User: A glutamate on one helix of the target, an anti-sigma factor antagonist from Bacteroidota, faces a nanobody's CDR2 loop. What surrounds it?

The target sequence is: MALVIKIKEVNNVVLIALNGNLDTNTAPDAETEINNLLDKGTKKIIINLENTKYVSSAGLRIFLATAKKMTAASGAVKLCCANDVVQEILDISGFSSILDVKPTEKEALEDI

The starting nanobody is: EVQLVESGGGLVQPGGSLRLSCAASGRTDDVNVMGWYRQAPGKGRELVAGISVFSGRTGYADSVKGRFTISRDNAKNTLYLQMNSLRPEDTAVYYCAFSTEITASLRELPADYWGQGTLVTVSS

In silico complex, binder last:
């Protein structure tokens, strides 16, 4: 299953929608886009998981690496809109206690 | 509602250079990828080069790596393709295309907006 990435900017926040599966085959493309954004000095990122059907361990590592880099750069990254499957993956992995995960895009935008 | 107008095509000798431009008008705030495609006689349309609008990531077809450079003007809705060391096999109609989505560079991209094309002929 492929991954489609859509990016937009709202009030200096970069919103990244990951549509499809974030797995070993697709994670490198998402990682490249995110890393290039960080290299250009992006300070606020919301990753919208509304249409993300699955996240593998490769995908989880990207979220953690992004969060670590953003903290080091005094920026912020939030995840939002995880479905039940993806939320369970985040919970079981223990990453929901480390990552800033919001139920909706509006809530993520509210305090970033 | 995006209009794309290519320019800069023409006849050039092998080994020569051309610079293609693509001027965009209309709403481009949802555009995620800007790219150049080409179609040689009797062949399908192929991606030549692409640039991710927000990240700046570039990609090139293997056949043009090291010879062609895609770039954009940060202040303008203008996309460029610098073509150096041109070969007869580069002869094609070149199209500017914009997409609202980023797919893997290894897949057919469903471009949302297309220009009318500009002919590049590489011949003695």
């Amino acid at each position: 299953m492929a991954l489609v990435i859509k990016i937009k900017e709202v009030n200096n926040v970069v919103l990244i929608a990951l549509n499809g599966n974030l797995d070993t085959n697709t994670a490198p493309d998402a990682e490249t886009e995110i890393n290039n954004l960080l290299d250009k000095g992006t300070k606020k990122i919301i990753i919208n998981l509304e249409n993300t059907k699955y996240v593998s361990s490769a995908g989880l590592r990207i979220f953690l690496a992004t969060a670590k880099k953003m903290t080091a750069a005094s920026g912020a990254v939030k995840l939002c809109c995880a479905n039940d499957v993806v939320q369970e993956i985040l919970d079981i992995s223990g990453f929901s206690s480390i990552l800033d995960v919001k139920p909706t895009e509006k809530e993520a935008l509210e305090d970033i | 509602e995006v209009q794309l107008v290519e320019s800069g095509g023409g006849l050039v000798q092998p080994g020569g250079s051309l610079r293609l431009s693509c001027a965009a008008s209309g709403r481009t705030d949802d555009v995620n990828v800007m790219g150049w495609y080409r179609q040689a006689p009797g062949k399908g349309r192929e991606l030549v080069a692409g640039i991710s609008v927000f990240s700046g990531r570039t990609g090139y077809a293997d056949s043009v790596k090291g010879r062609f450079t895609i770039s954009r003007d940060n202040a303008k809705n203008t996309l460029y393709l610098q073509m150096n060391s041109l070969r007869p096999e580069d002869t094609a109609v070149y199209y500017c295309a914009f997409s609202t989505e980023i797919t893997a560079s290894l897949r057919e991209l469903p471009a949302d907006y297309w220009g009318q094309g500009t002919l590049v002929t590489v011949s003695s």

Advisor: That is the target's Glu33, beside a strand running through Leu3 to Ile7. The nanobody meets the helix with CDR2 and the strand mainly with CDR1 and CDR3. Numbering is sequential along each chain, not by an antibody scheme. All structures and binding effects here are computed, and none is measured.

User: The first trial is p.Ser55Gly, in CDR2. What happens?

Advisor: It is predicted to be severely damaging. The binder's Ser55 hydrogen-bonds to the target's Glu33 and packs against it. Glycine has no hydroxyl to offer, which may be why no reliable pose emerges.

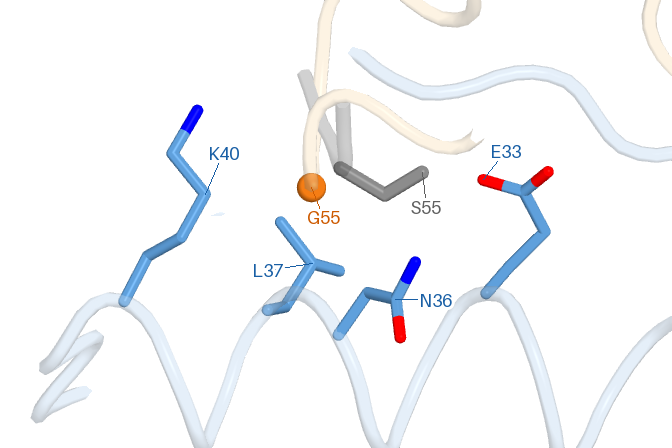
The p.Ser55Gly variant on the earlier pose, near the target's Glu33 and Asn36, with old side chains gray, new ones orange and target residues blue. Throughout, dashed lines are the polar contacts of just the one model drawn; only those that persist from model to model count as bonds in the text.

User: What about p.Arg57Gly in CDR2 with p.Glu101Gln in CDR3?

Advisor: Predicted affinity is far lower. The binder's Arg57 forms a salt bridge with the target's Glu33 and rests on Thr32, while its Glu101 lies against the target's Val4 and Lys6. Both charges vanish and the placement becomes uncertain, but neither mutation can be singled out.

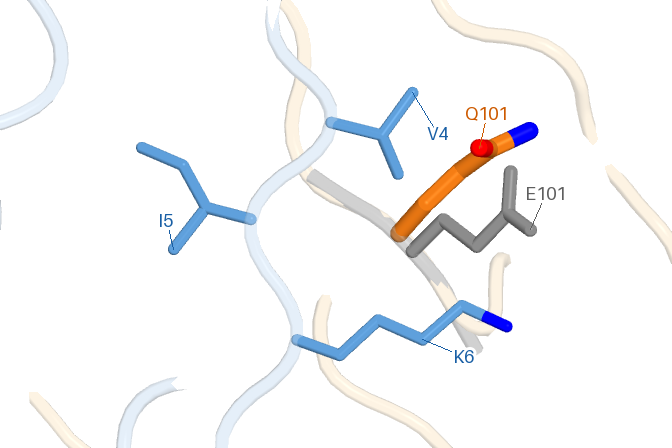
The p.Glu101Gln mutation beside the target's Val4, Ile5 and Lys6.

User: How does p.Gly56Tyr in CDR2 fare?

Advisor: It is far inferior by the score. The binder's Gly56 only grazes the target's Asn36 and Lys40, and the tyrosine variant finds no dependable pose. The loop may need glycine's flexibility, or lack room for a ring.

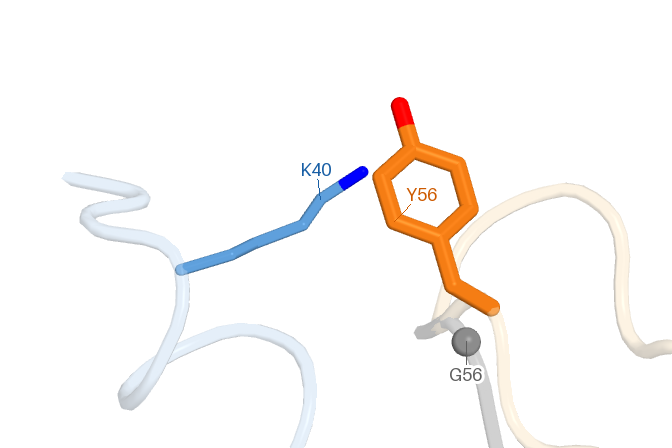
The p.Gly56Tyr mutation with the target's Lys40.

User: And p.Val33Ala, by CDR1, with p.Thr103Pro in CDR3?

Advisor: The pair is predicted to stabilize the complex and becomes the best design so far. Binder position 33 makes no lasting target contact with either side chain, and 103 still just brushes the target's Leu3 and Val4.

The changes lie elsewhere. The binder's Ala104 and Phe54 gain backbone hydrogen bonds to the target's Leu3 and Asn36 respectively, and its Arg57 reaches Asp29, while packing on the target's Lys6 and Lys8 is lost. The loops may settle differently, though neither mutation can take the credit alone.

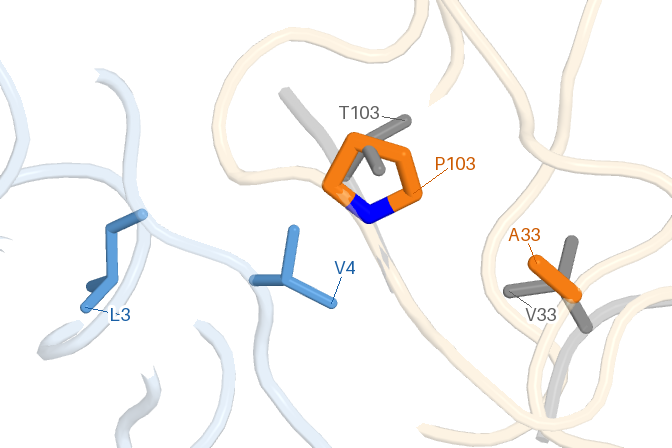
The p.Thr103Pro and p.Val33Ala mutations, with the target's Leu3 and Val4.

User: With those carried forward, what does p.Ala104Leu do in CDR3?

Advisor: The modelled interface deteriorates sharply. The binder's Ala104 pairs backbones with the target's Leu3 and packs on Leu3 and Thr26. Leucine lies against Thr26 and Asp29 instead, losing that pairing, and the binder's Arg57 loses its salt bridge to Asp29. The extra bulk probably pushes CDR3 off the strand.

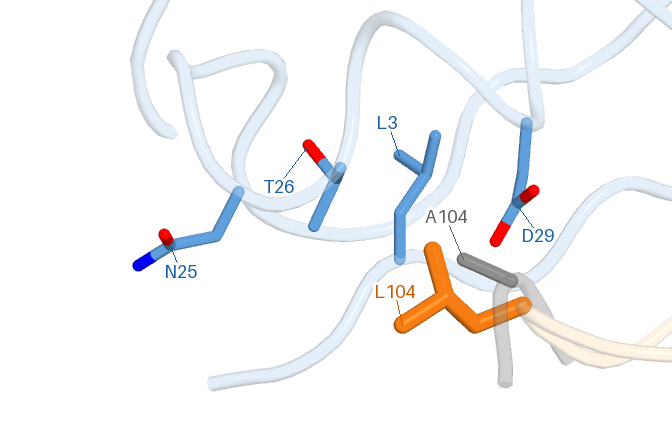
The p.Ala104Leu mutation among the target's Leu3, Asn25, Thr26 and Asp29.

User: What comes of p.Asn32Lys in CDR1?

Advisor: It is predicted to destabilize the complex greatly. The binder's Asn32 hydrogen-bonds to the backbone of the target's Ile7, a job that suits a short amide. Lysine gives no trustworthy pose, perhaps because it is too long and brings positive charge near the target's Lys6.

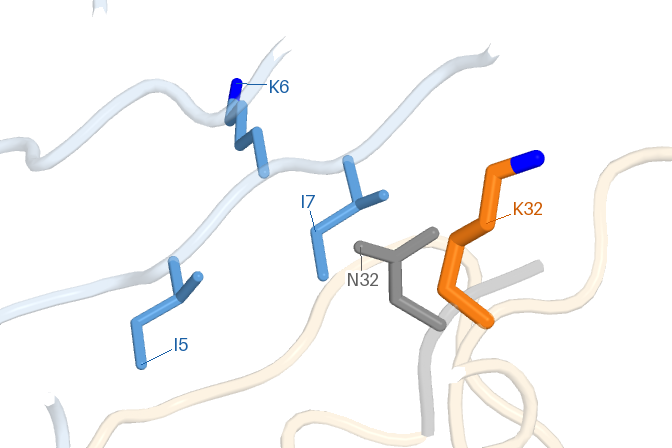
The p.Asn32Lys mutation beside the target's Ile5, Lys6 and Ile7.

User: Suppose p.Arg57Phe is combined with p.Ile102Phe in CDR3?

Advisor: Together they are predicted to be highly damaging. The binder's Arg57 now bridges to the target's Asp29 and Glu33, and its Ile102 pairs backbones with the target's Ile5. With both rings present, no convincing complex forms in the model. Lost charge, crowding or both could be responsible.

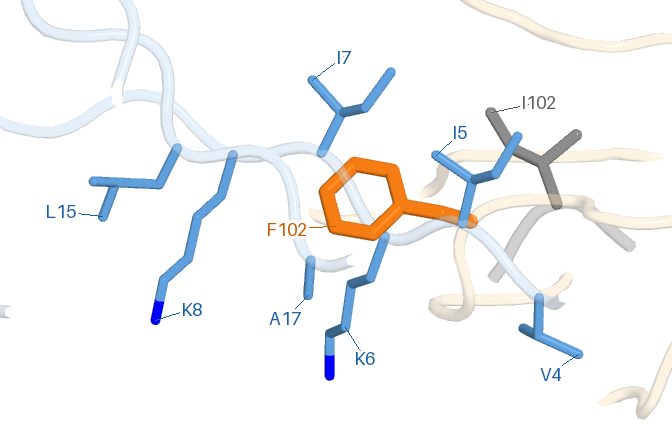
The p.Ile102Phe mutation on the earlier pose, near the target's Ile5, Ile7 and Leu15.

User: How about p.Ser55Lys?

Advisor: Predicted affinity is much lower. The binder's serine sits against the target's Glu33 and Asn36. Lysine could in principle pair with the glutamate, yet it yields no settled pose. Taken with the glycine result, this suggests a need for a short hydrogen-bond donor.

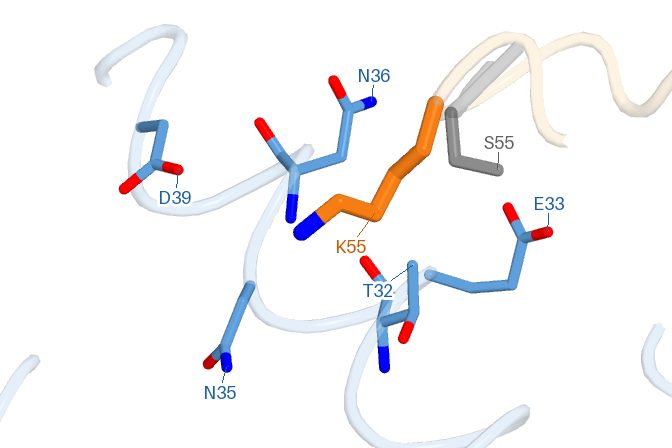
The p.Ser55Lys variant on the earlier pose, near the target's Glu33, Asn36 and Asp39.

User: What is the outcome of p.Arg57His?

Advisor: By the score, it is greatly inferior. Histidine keeps the packing on the target's Thr32 but loses the salt bridges to Asp29 and Glu33. Shorter and mostly neutral, it seems a poor match for this acidic face, despite added packing by the binder's Ser55 and Ile102.

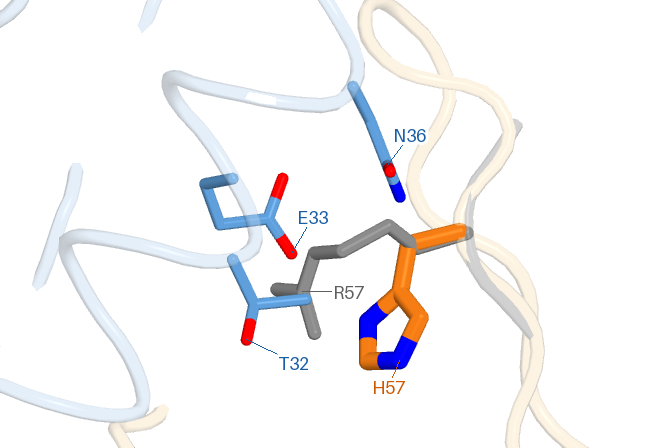
The p.Arg57His mutation near the target's Thr32, Glu33 and Asn36, with the old binder laid onto the new pose.

User: And p.Ala104Asn?

Advisor: It is predicted to destabilize the complex. The pose shifts, and the binder's Asn104 leaves the target's Leu3 to skim Ile92, Ser93, Gly94 and Ser97. As with leucine, the backbone pairing disappears, which points to limited room beside the strand.

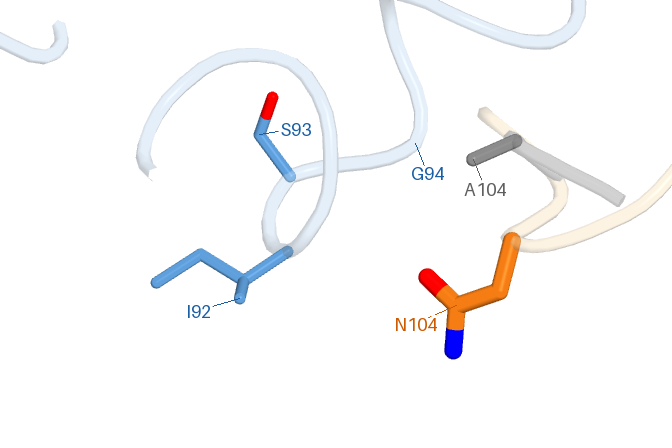
The p.Ala104Asn mutation by the target's Ile92, Ser93 and Gly94, with the old binder laid onto the new pose.

User: What does p.Arg57Ile give?

Advisor: A large drop in predicted affinity. Isoleucine offers hydrocarbon where the binder's arginine offers positive charge to the target's Asp29 and Glu33, and the model cannot place the variant with confidence. Hydrophobic packing apparently cannot replace the salt bridges.

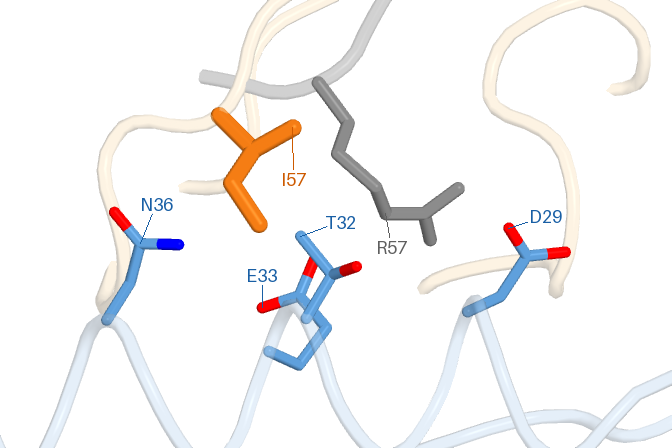
The p.Arg57Ile mutation facing the target's Asp29, Thr32 and Glu33.

User: How do p.Phe54Leu and p.Ser55Arg fare together in CDR2?

Advisor: They are predicted to be very damaging. The binder's Phe54 rests on the target's Ile7, with its backbone bonded to Asn36 and Lys40, while its Ser55 holds Glu33. No clear pose remains. Arginine may be too long, like lysine, but this trial cannot separate the mutations.

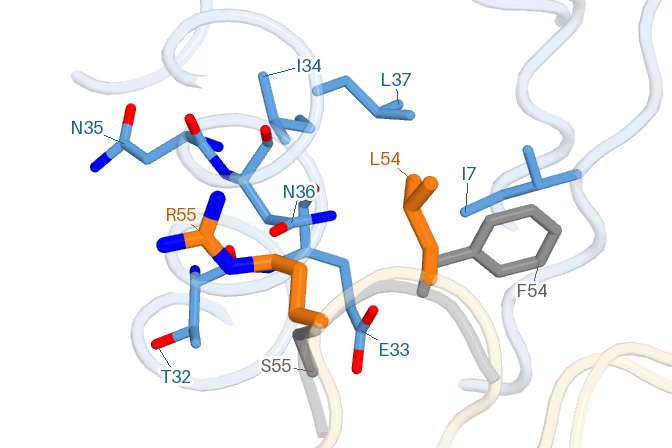
The p.Ser55Arg and p.Phe54Leu variant on the earlier pose, near the target's Ile7, Glu33 and Leu37.

User: What about p.Arg57Asn with p.Ala104Gly?

Advisor: The modelled interface deteriorates badly. The binder's Asn57 touches the target's Thr32 and hydrogen-bonds to Glu33, but makes no salt bridge. Its Gly104 keeps the backbone bond to the target's Leu3 while losing the packing on Leu3 and Thr26. Either loss could matter.

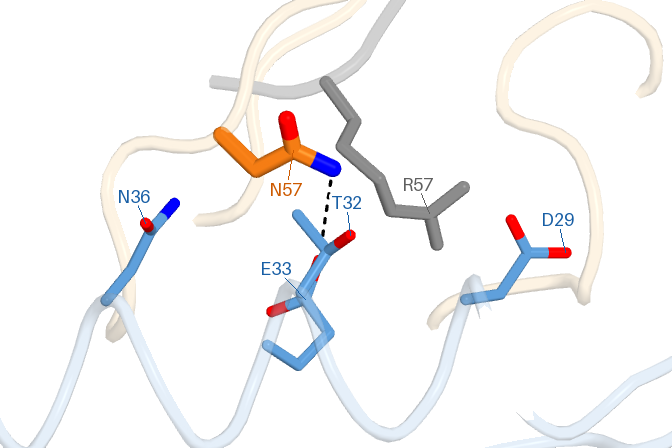
The p.Arg57Asn mutation near the target's Asp29, Thr32 and Glu33.

User: And p.Phe54Leu alone?

Advisor: It is far inferior by the score, even with the binder's Ser55 intact. The flat ring that lies on the target's Ile7 gives way to a forked side chain, and no credible pose results. Both are hydrophobic, so shape may be the problem.

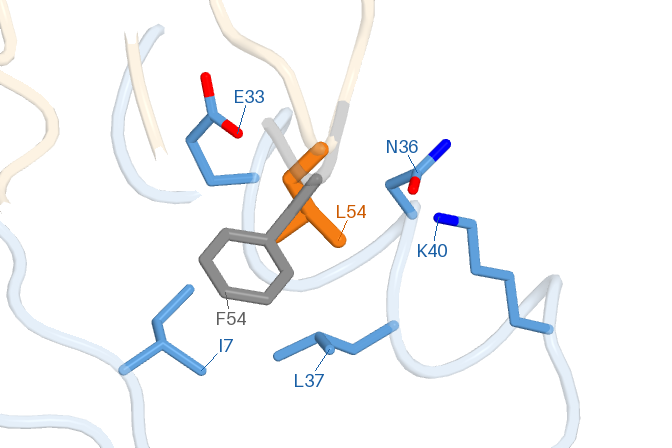
The p.Phe54Leu mutation among the target's Ile7, Leu37 and Lys40.

User: And p.Phe54Met?

Advisor: It is predicted to be advantageous and becomes the best design so far. Methionine keeps the contact with the target's Ile7, though this position's backbone bonds to Asn36 and Lys40 go, as does some packing by the binder's Arg57.

The binder's Ser55 now bonds through its backbone to the target's Asn36 and packs on Leu37, and its Ile102 packs on Ile5. A flexible, unbranched chain may settle where leucine's fork cannot.

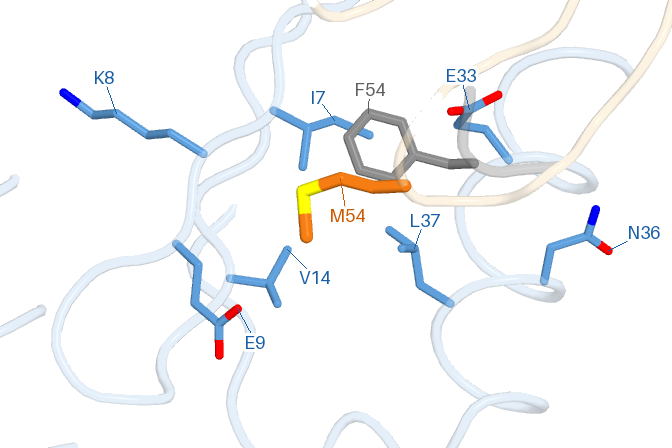
The p.Phe54Met mutation among the target's Ile7, Val14 and Leu37.

User: Building on that, what does p.Ala104Thr do?

Advisor: The complex is predicted to be strongly destabilized. The binder's Ala104 lies against the target's Leu3, backbone to backbone, and threonine leaves no well-defined pose. It is only modestly larger, but branching next to the backbone probably crowds the spot.

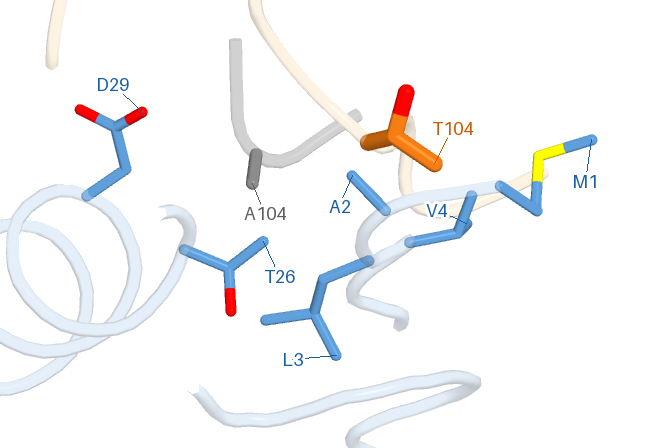
The p.Ala104Thr variant on the earlier pose, near the target's Leu3, Thr26 and Asp29.

User: What happens with p.Pro103Ala?

Advisor: The modelled interface improves, making this the best design so far. Proline makes only glancing contact with the target's Leu3 and Val4, whereas alanine packs on Met1, and the binder's Ala104 gains contact with the target's Ile5. Removing the rigid ring may let CDR3 lie closer along the strand.

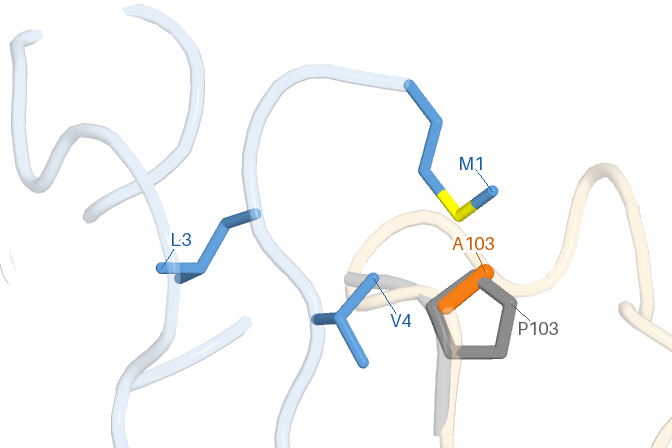
The p.Pro103Ala mutation with the target's Met1, Leu3 and Val4.

User: Which design is best overall?

Advisor: The one carrying p.Val33Ala, p.Phe54Met and p.Thr103Ala relative to the start. Its predicted affinity is far higher than the starting nanobody's, and its interface is modelled with confidence.

Its sequence is: EVQLVESGGGLVQPGGSLRLSCAASGRTDDVNAMGWYRQAPGKGRELVAGISVMSGRTGYADSVKGRFTISRDNAKNTLYLQMNSLRPEDTAVYYCAFSTEIAASLRELPADYWGQGTLVTVSS

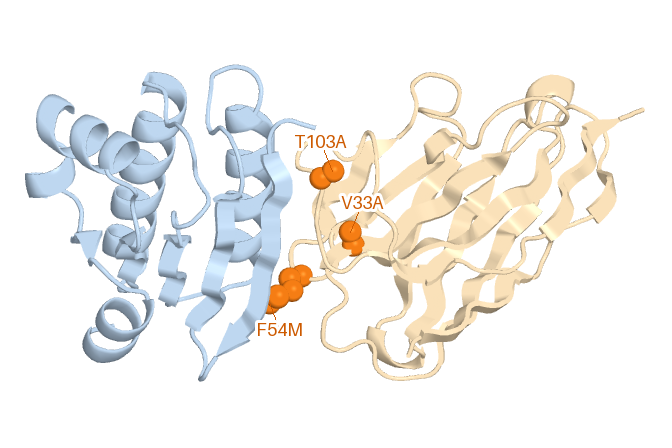
The whole final complex, with the target pale blue, the binder pale orange and side chains that differ from the start as orange spheres.

User: So what does this target want from a binder?

Advisor: On the helix, the predictions favor polar partners for the target's Glu33: hydroxyls from the binder's Ser52 and Ser55, and positive charge from its Arg57. They also favor glycine over tyrosine at binder position 56, and a flexible hydrophobic methionine at 54 against the target's Ile7.

Along the strand, they favor backbone recognition. The binder's Asn32 bonds to the main chain of the target's Ile7, while its Ile102 and Ala104 pair with Ile5 and Leu3 and add hydrophobic packing. The binder's Glu101 lies on the target's Val4 and Lys6, and a small alanine at 103 meets Met1. Positions 52, 101 and 102 are never varied alone, so their preferences are less certain.

In the binder, the predictions argue against lysine at 32, leucine at 54, glycine or a long basic chain at 55, giving up arginine at 57, and side chains larger than alanine at 104.